The target is a YopX family protein from Carnobacterium maltaromaticum.

Target sequence: MRETKFRGKVIGEFNELEALGIIDENGWVVGNLIQNGDHPMIVGDLVEIDDEYIVHDWWVSVIPESVGQYTGLKDKNGIEIYEGTVLKYDAPSKYKNLQTKHLVSFSDGRFDWKNDDYVLCHSTINYKEGYVVYGNIHDNPELLEVAK

Starting nanobody, numbered sequentially along the chain: QVQLQESGGGLVQAGGSLRLSCAASGGTYSPLLMGWFRQAPGKEREFVAASLSVDGRTYYADSVRGRFTISRDNAKNTVYLEMNSLKPEDTAVYYCAASYAWTPKDYLEPLYEFWGQGTQVTVSS

Backbone model:
Amino acid sequence: MRETKFRGKVIGEFNELEALGIIDENGWVVGNLIQNGDHPMIVGDLVEIDDEYIVHDWWVSVIPESVGQYTGLKDKNGIEIYEGTVLKYDAPSKYKNLQTKHLVSFSDGRFDWKNDDYVLCHSTINYKEGYVVYGNIHDNPELLEVAK
Amino acid sequence: QVQLQESGGGLVQAGGSLRLSCAASGGTYSPLLMGWFRQAPGKEREFVAASLSVDGRTYYADSVRGRFTISRDNAKNTVYLEMNSLKPEDTAVYYCAASYAWTPKDYLEPLYEFWGQGTQVTVSS
């Protein structure tokens, strides 16, 4: 059974949201996505329904480009993998030349792990045994840059 | 960064009316929530009214419901507070506030990230 949820980076200042436990220390929120044109929101649990309104316990505007769908997968450390996650192959020391980084993306109805050289299989690759969450493309765009 | 500018405060007799305005500028994205708070001398700042950009929902403190009306012009990122049937108890500095987050039961000031300088409203008896 796959949990359906999204993450997004909060717009603006977020000290109070972190204190309330709505966002993490880096300004990311997880929940249900409400698409609203150029103003997407991530919202909490449903707390009230009446004839005019459906009400959630919190609503957070997020940067549109930061929105990413949960893949349903976690890395070997239990960290949830979302669209836009940068994965690093955590190779044993004798295989350090195989330490590659891949962007988790969604295309053609599926999630792929890809970089400039190739695309890894989206669902069966060694995410629990070889890959760890290293960052994300929104906060860490430099992680996928090729050294010259 | 969002900057808020209030206008429209002043002196008015009891039973009178005032209209406050608050314009938001300087941010890439429009605030989700804009509202008004007030603070009388020696008292805590208290919620007055708020408006959501998404669907135009409005919220009012019980003390002003039926007398005050909040409205919003999303194209101008401006919120208005029409204050009618003013009472001496409404005397306060009125602050505009804005946020990119909203909790329906906690539209209290800890969630508002941006604040104006305030405008004085004085209601004489």
């Amino acid at each position: 059974m796959r949990e359906t949820k999204f993450r997004g980076k909060v717009i603006g200042e977020f000290n109070e949201l972190e204190a309330l436990g709505i966002i993490d220390e880096n300004g990311w929120v997880v929940g249900n996505l409400i698409q609203n044109g150029d103003h997407p929101m991530i919202v909490g649990d449903l707390v009230e329904i009446d004839d005019e309104y459906i009400v959630h316990d919190w609503w957070v505007s997020v940067i549109p480009e930061s929105v990413g769908q949960y893949t349903g997968l976690k890395d070997k450390n239990g960290i949830e993998i979302y669209e836009g996650t940068v994965l690093k192959y955590d190779a044993p020391s004798k295989y350090k030349n195989l330490q590659t980084k891949h962007l988790v993306s969604f295309s053609d109805g599926r999630f792929d792990w890809k970089n400039d050289d190739y695309v890894l299989c989206h669902s069966t690759i060694n995410y629990k045994e070889g890959y760890v969450v290293y960052g994300n493309i929104h906060d860490n765009p430099e992680l996928l840059e090729v050294a010259k | 960064q969002v900057q808020l500018q209030e206008s429209g405060g002043g002196l008015v007799q009891a039973g009178g009316s005032l209209r406050l305005s608050c314009a938001a500028s300087g941010g890439t994205y429009s605030p989700l929530l804009m509202g008004w708070f007030r603070q009388a001398p020696g008292k805590e700042r208290e919620f007055v009214a708020a408006s959501l950009s998404v669907d135009g929902r409005t919220y009012y403190a019980d003390s002003v419901r039926g007398r005050f009306t909040i409205s919003r012009d999303n194209a101008k990122n401006t919120v208005y507070l029409e204050m009618n049937s003013l009472k001496p108890e409404d005397t306060a500095v009125y602050y505009c506030a804005a946020s990119y987050a909203w909790t329906p039961k906690d539209y209290l000031e800890p969630l508002y990230e941006f604040w104006g300088q305030g405008t004085q409203v004085t209601v004489s008896s």

All structures and effects on binding described here are computed predictions, not laboratory measurements.

Round 1 tests Y100Q in the binder's CDR3. Y100 rests against target I11, G12 and S61, and forms a backbone hydrogen bond with S61. When Y100Q is modeled, the complex is strongly destabilized, and the starting design remains the parent sequence. The variant has no reliable placement on the target. Glutamine has the same backbone groups, so the likely cause is the loss of the aromatic ring and its packing.

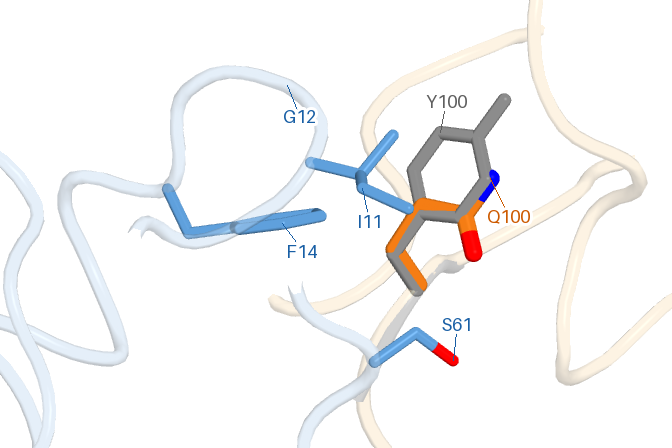
Binder replacement Y100Q near target I11, G12, F14 and S61, with the old side chain gray, the new one orange and target residues blue. Each close-up shows one of several predicted models, with close polar atoms joined by dashes; only those that persist from model to model count as bonds in the text.

Round 2 makes the CDR3 replacement E113L. The glutamate lies against target G12 and E13 and hydrogen-bonds to the E13 backbone. With E113L, the nanobody is predicted to bind better, and this variant becomes the parent sequence. Leucine gives up the hydrogen bond and touches target G12 and F14. Binder Y100 and A101 also reach F14, while Y100 leaves G12. A nonpolar cluster around F14 probably outweighs the lost bond, and removing a negative charge beside acidic E13 may help.

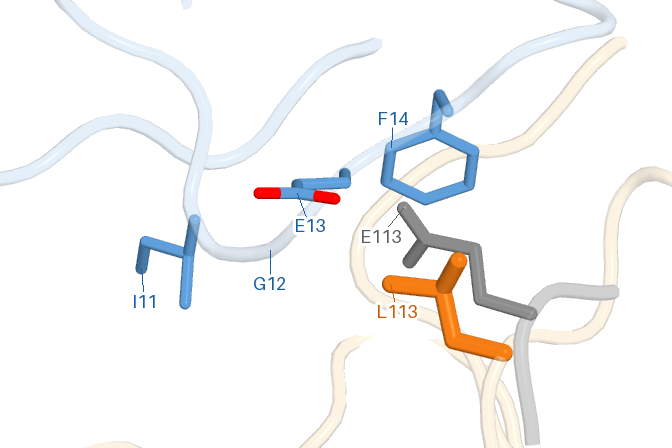
Binder replacement E113L with target I11, G12, E13 and F14.

Round 3 moves to CDR1 with Y29H, at a tyrosine that contacts target I11, I63 and P64. Of the two, the parent sequence is by far the better predicted binder and is kept. No dependable bound structure emerges for the variant. Histidine is smaller and more polar than tyrosine and may cover this nonpolar patch poorly.

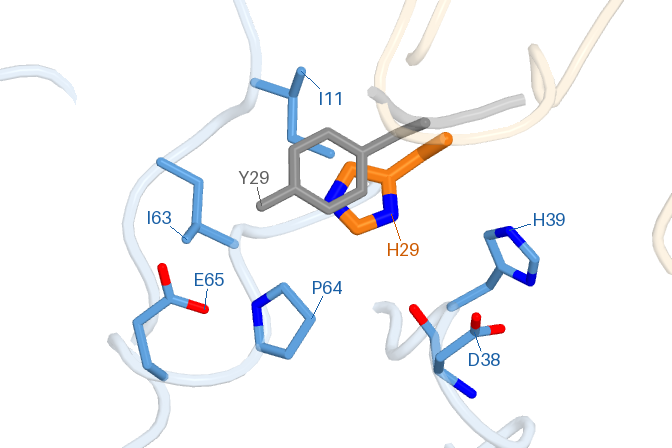
Binder replacement Y29H among target I11, H39, I63 and P64.

Round 4 combines L111F+L113F in CDR3, where L111 touches target E16 and L113 touches G12 and F14. Modeling the pair gives a less stable complex, and neither replacement is carried forward. F111 still meets target E16, but F113 has no consistent partner, and binder A101 loses target F14. The rigid ring at 113 may fit the F14 cluster less well than leucine, although the two effects cannot be separated.

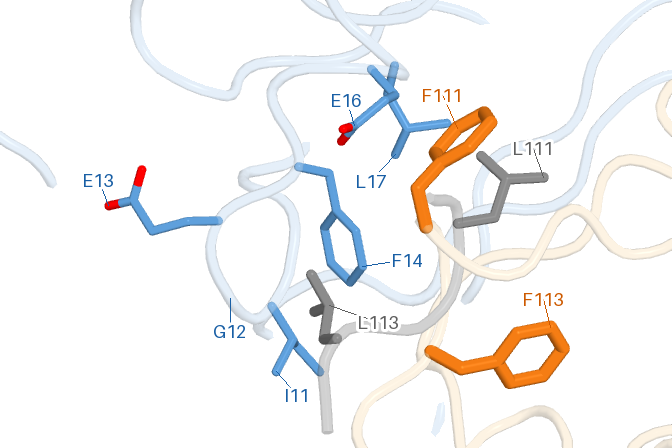
Binder replacements L111F+L113F with target G12, F14, E16 and L17.

Round 5 tests Y100R. The binder's tyrosine now lies against target I11, F14 and S61, with its backbone bond to S61 intact. With arginine here, the expected binding is much weaker, and the parent sequence stands. The variant's position on the target is uncertain. Like glutamine, arginine is flexible and polar at its tip, and probably cannot stand in for a ring beside target I11.

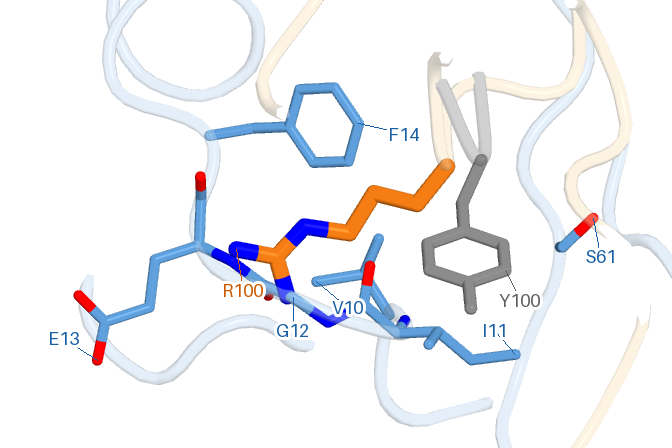
Binder replacement Y100R, laid onto the earlier design's pose, near target I11, G12, F14 and S61.

Round 6 pairs T103G+L113F in CDR3. T103 sits against target W58, and L113 against G12 and F14. Between parent sequence and variant, the prediction strongly favors the parent, which is retained. The variant cannot be placed with confidence. Glycine removes the side chain next to target W58 and may loosen the loop, but L113F could share the responsibility.

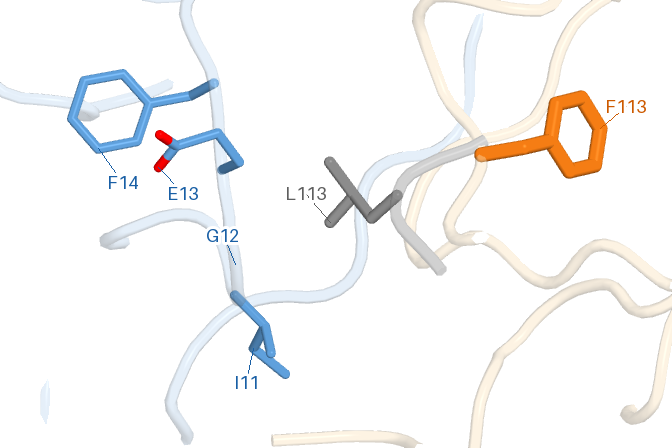
Binder replacement L113F with target I11, G12, E13 and F14.

Round 7 introduces A101Y+L113V in CDR3. A101 is in contact with target F14, L17 and V60, and L113 with G12 and F14. When this pair is modeled, the complex is greatly destabilized, so both are discarded. Y101 meets the same target residues as alanine, V113 retains only F14, and binder L111 loses target E16. These modest shifts do not explain so large a drop. Crowding by the tyrosine and the shorter reach of valine are both possible causes.

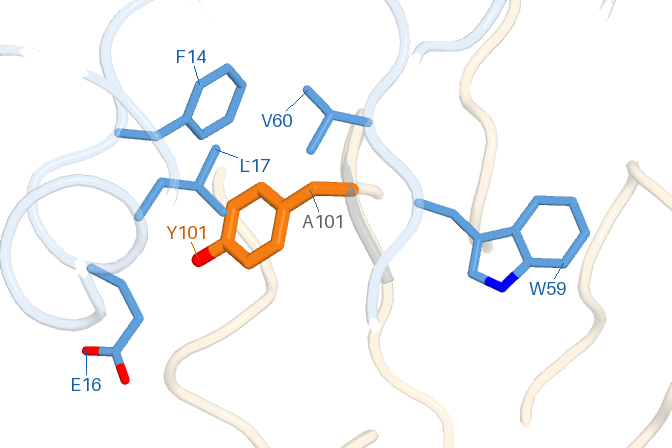
Binder replacement A101Y with target F14, L17, W59 and V60.

Round 8 makes the CDR2 replacement R57A, at an arginine that leans on target V55. With R57A, the nanobody is predicted to bind about as well as before, and the parent sequence keeps its arginine. Alanine makes no lasting contact with the target, which suggests that the contact with V55 contributes little.

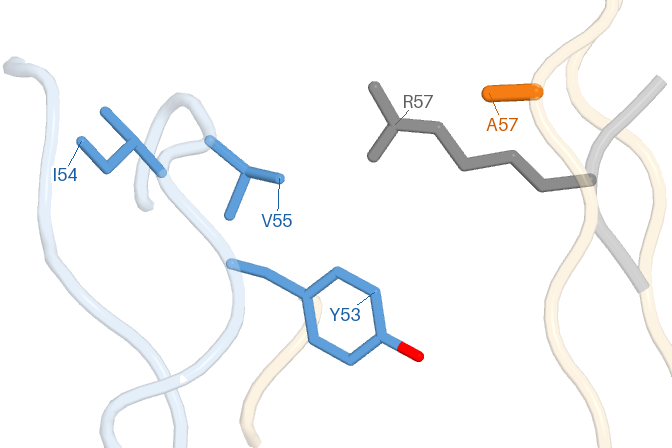
Binder replacement R57A near target Y53, I54 and V55.

Round 9 combines S30D+P104R. S30, in CDR1, has no regular target partner, while P104, in CDR3, touches target I49, V55 and D57. Of the two sequences, the variant is the better predicted binder and becomes the parent sequence. R104 lies along target V47 and I49 and forms both a salt bridge and a backbone hydrogen bond with D57. D30 only grazes target H39. Binder W102 gains target W58, while Y29 loses I63 and Y100 loses F14. Arginine offers a long nonpolar stem, a positive tip and the backbone NH that proline lacks. It is the likelier source of the gain, though it is not tested alone.

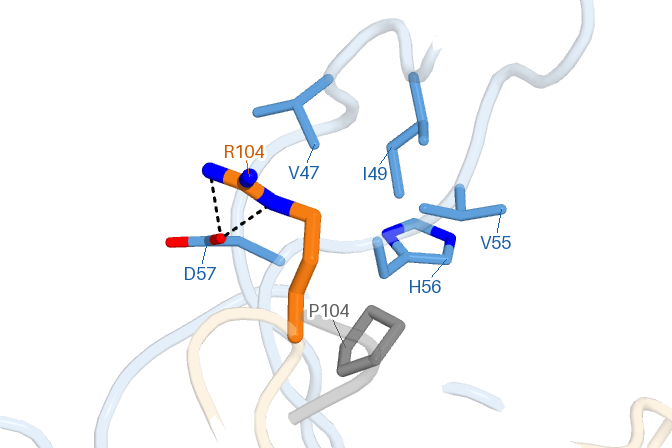
Binder replacement P104R with target V47, I49, V55 and D57.

Round 10 tests Y100F+L113W. In the current parent, binder Y100 contacts target I11 and S61, and L113 contacts F14. In the model, the pair sharply destabilizes the complex and is rejected. F100 preserves the tyrosine's packing and backbone bond. W113 instead meets target G12, E13 and L17, and neither it nor binder A101 touches F14. The bulky indole appears to break up the F14 cluster, although this round alone cannot assign the loss.

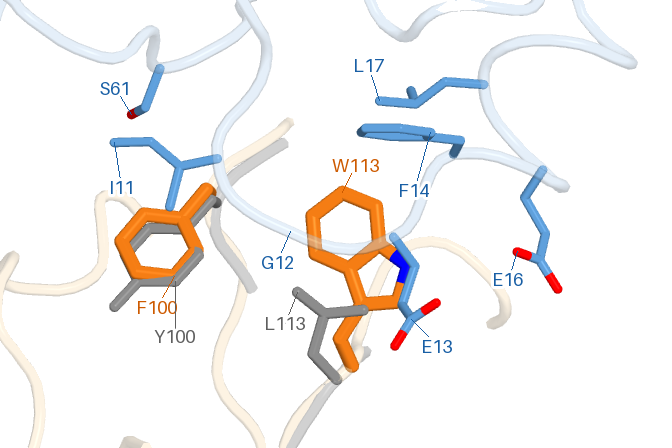
Binder replacements Y100F+L113W with target I11, G12, E13, F14, L17 and S61.

Round 11 introduces D55E+P110N, in CDR2 and CDR3 respectively. Neither original residue holds a consistent contact in the parent sequence. With this pair, predicted binding improves, and the variant becomes the new parent. E55 reaches target W59, N110 brushes target E16, and binder L108 loses its contact with E16. The extra methylene of glutamate may let it rest on the tryptophan ring, and removing proline may relax CDR3. Either could account for the gain.

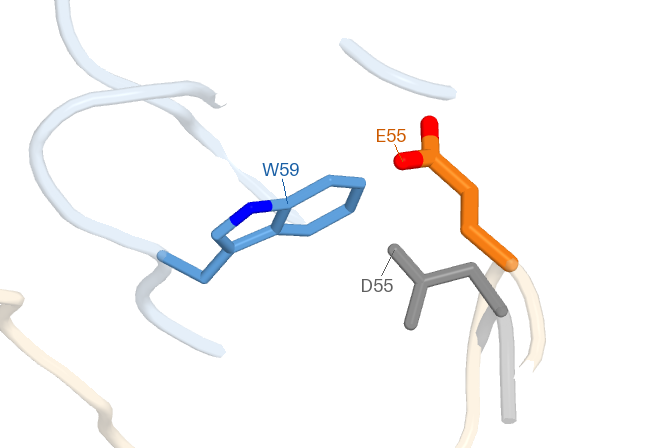
Binder replacement D55E beside target W59.

Round 12 pairs Y100F+D106S in CDR3. Y100 touches target I11 and S61, whereas D106 has no steady partner. Neither the parent sequence nor the variant is clearly the better predicted binder, so the parent stays. F100 reproduces the tyrosine's contacts, and S106 remains unengaged. Binder A101 gains target L17, while R104 loses its packing and backbone bond with target D57. The tyrosine hydroxyl and the charge at 106 both appear dispensable, unless their effects cancel.

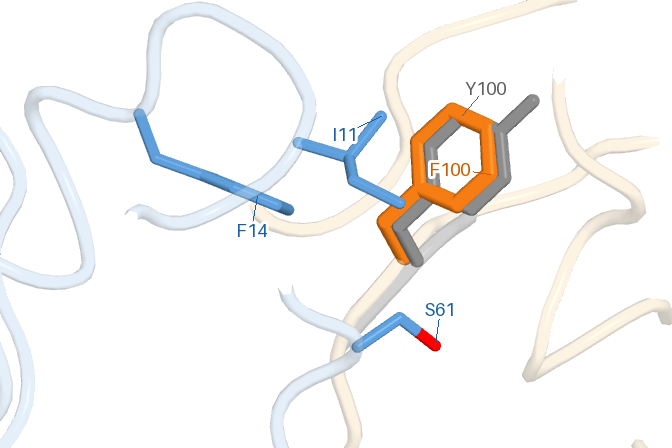
Binder replacement Y100F with target I11, F14 and S61.

Round 13 tests A101L+R104G in CDR3. A101 touches target F14, and R104 engages V47, I49 and D57. When these replacements are modeled, the complex is severely destabilized, and both are dropped. No trustworthy binding geometry is found. Glycine can supply neither the salt bridge nor the packing of arginine, and leucine may be too large for position 101. Their separate effects are unknown.

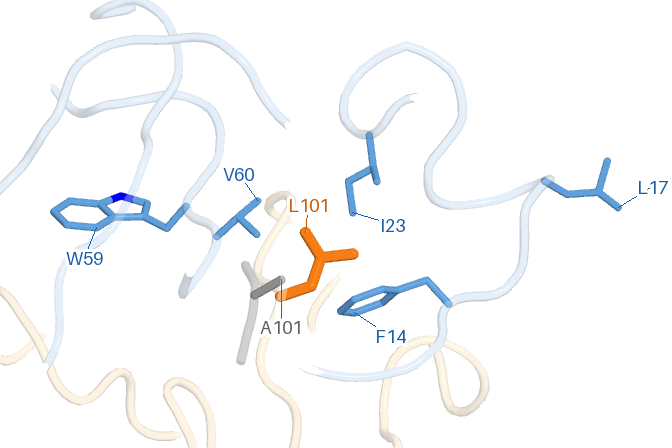
Binder replacement A101L with target F14, L17, W59 and V60.

Round 14 makes the single CDR3 replacement L111D. The leucine now rests on target F14 and L17. With L111D, the nanobody is expected to bind worse, and the parent sequence is unchanged. Aspartate makes only glancing contact with target F14 and E16, though binder Y100 gains F14 and A101 gains L17. The loss probably comes from stripping nonpolar cover from this patch and placing a negative charge near E16.

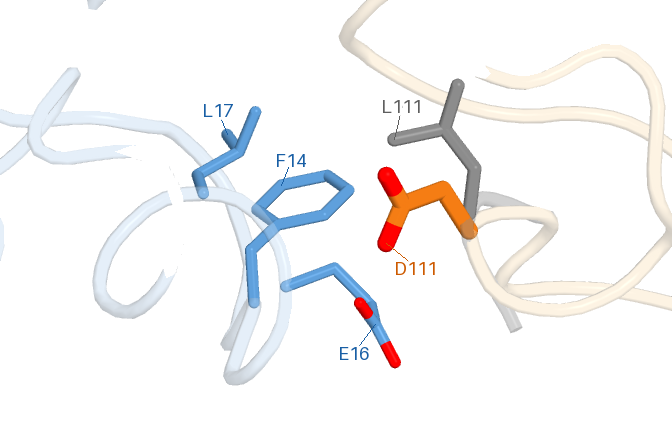
Binder replacement L111D with target F14, E16 and L17.

Round 15 combines Y100Q+L113Y, at binder residues that contact target I11 and S61, and target F14, respectively. Of the two sequences, the parent is much the stronger predicted binder and is kept. Q100 retains the tyrosine's partners and adds a hydrogen bond to S61. Y113 leaves F14 for target E13 and bonds to its backbone. Binder D30 and V54 lose target H39 and W59, respectively. The added polar bonds seem a poor exchange for nonpolar packing, consistent with the result for Y100Q alone.

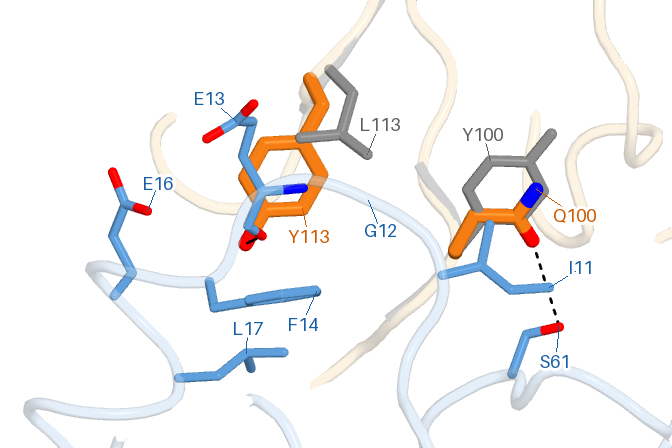
Binder replacements Y100Q+L113Y with target I11, E13, F14 and S61.

Round 16 tests Y29R+R57Y. Y29, in CDR1, touches target I11 and P64, and R57, in CDR2, touches target V55. Modeling the pair yields a destabilized complex, so neither is adopted. R29 keeps the same neighbors, and Y57 contacts target V55 and W59. Binder E55 loses W59, and R104 loses its backbone bond to target D57. As with histidine, a more polar residue at 29 may suit the nonpolar patch poorly, but Y57 could also be displacing E55.

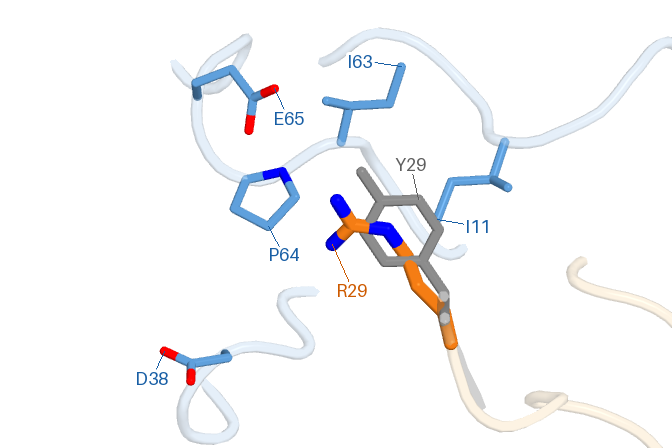
Binder replacement Y29R with target I11, I63, P64 and E65.

Round 17 introduces D106A+L113E in CDR3. D106 has no consistent target contact, and L113 sits against target F14. With this pair, predicted binding is weaker, and the parent sequence is retained. A106 stays unengaged and E113 still reaches F14. Binder A101 shifts from target F14 to L17, L52 loses target W59, and R104 loses its backbone bond. Since leucine outperformed glutamate in round 2 and position 106 appeared to tolerate serine, the restored charge at 113 is the more likely cause.

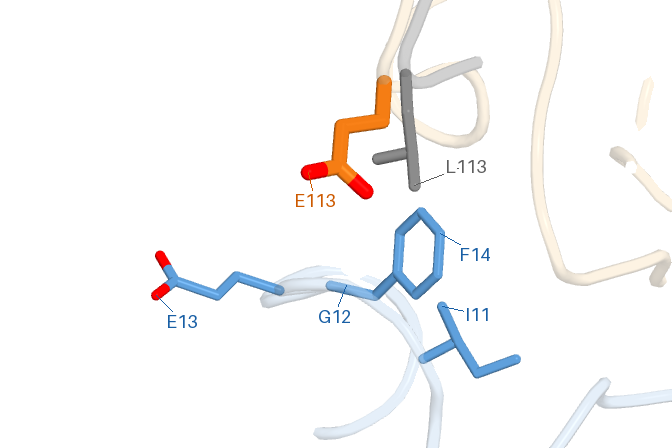
Binder replacement L113E with target I11, G12, E13 and F14.

Round 18 tests Y100F alone, at the CDR3 tyrosine that contacts target I11 and S61. The prediction shows no clear preference between the parent sequence and the variant, so tyrosine stays. F100 keeps both contacts and the backbone bond, while binder A101 gains target L17 and L52 loses W59. The ring therefore appears to matter more than the hydroxyl. This also points to L113W as the main cause of the loss in round 10.

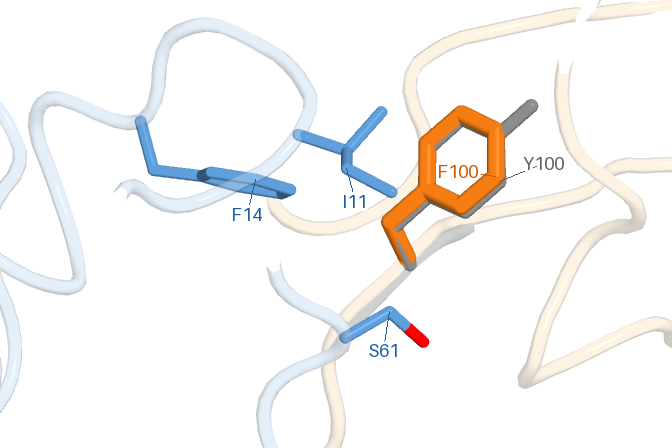
Binder replacement Y100F with target I11, F14 and S61.

The best design overall comes from round 11 and carries S30D+D55E+P104R+P110N+E113L. It is predicted to bind far better than the starting nanobody, although its modeled interface is only moderately certain.

Final sequence: QVQLQESGGGLVQAGGSLRLSCAASGGTYDPLLMGWFRQAPGKEREFVAASLSVEGRTYYADSVRGRFTISRDNAKNTVYLEMNSLKPEDTAVYYCAASYAWTRKDYLENLYLFWGQGTQVTVSS

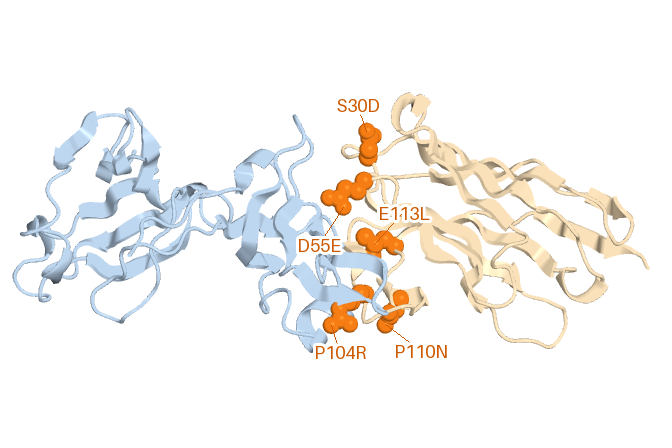
The whole final complex, with the target pale blue, the binder pale orange and side chains that differ from the start as orange spheres.

The predictions favor a binder whose CDR3 runs along the target strand containing W58 to S61, with backbone hydrogen bonds from binder 100 to S61 and from W102 to W59. Position 100 needs an aromatic ring against target I11, and tyrosine and phenylalanine serve about equally. Leucines at binder 111 and 113 cover the patch around target F14 and L17, with alanine at 101 beside them. Tyrosine is favored at binder 29, against target I11 and P64. On evidence from paired replacements only, arginine at binder 104 suits target V47, I49 and D57, threonine at 103 suits W58, and glutamate at 55 suits W59. The side chains at binder 57 and 106 appear to contribute little.

The predictions disfavor glutamine or arginine at binder 100, histidine at 29, and acidic residues at 111 or 113. Aromatic residues at 113, larger residues at 101 and glycine at 103 or 104 are also best avoided, with the caveat that each was tested only alongside another replacement.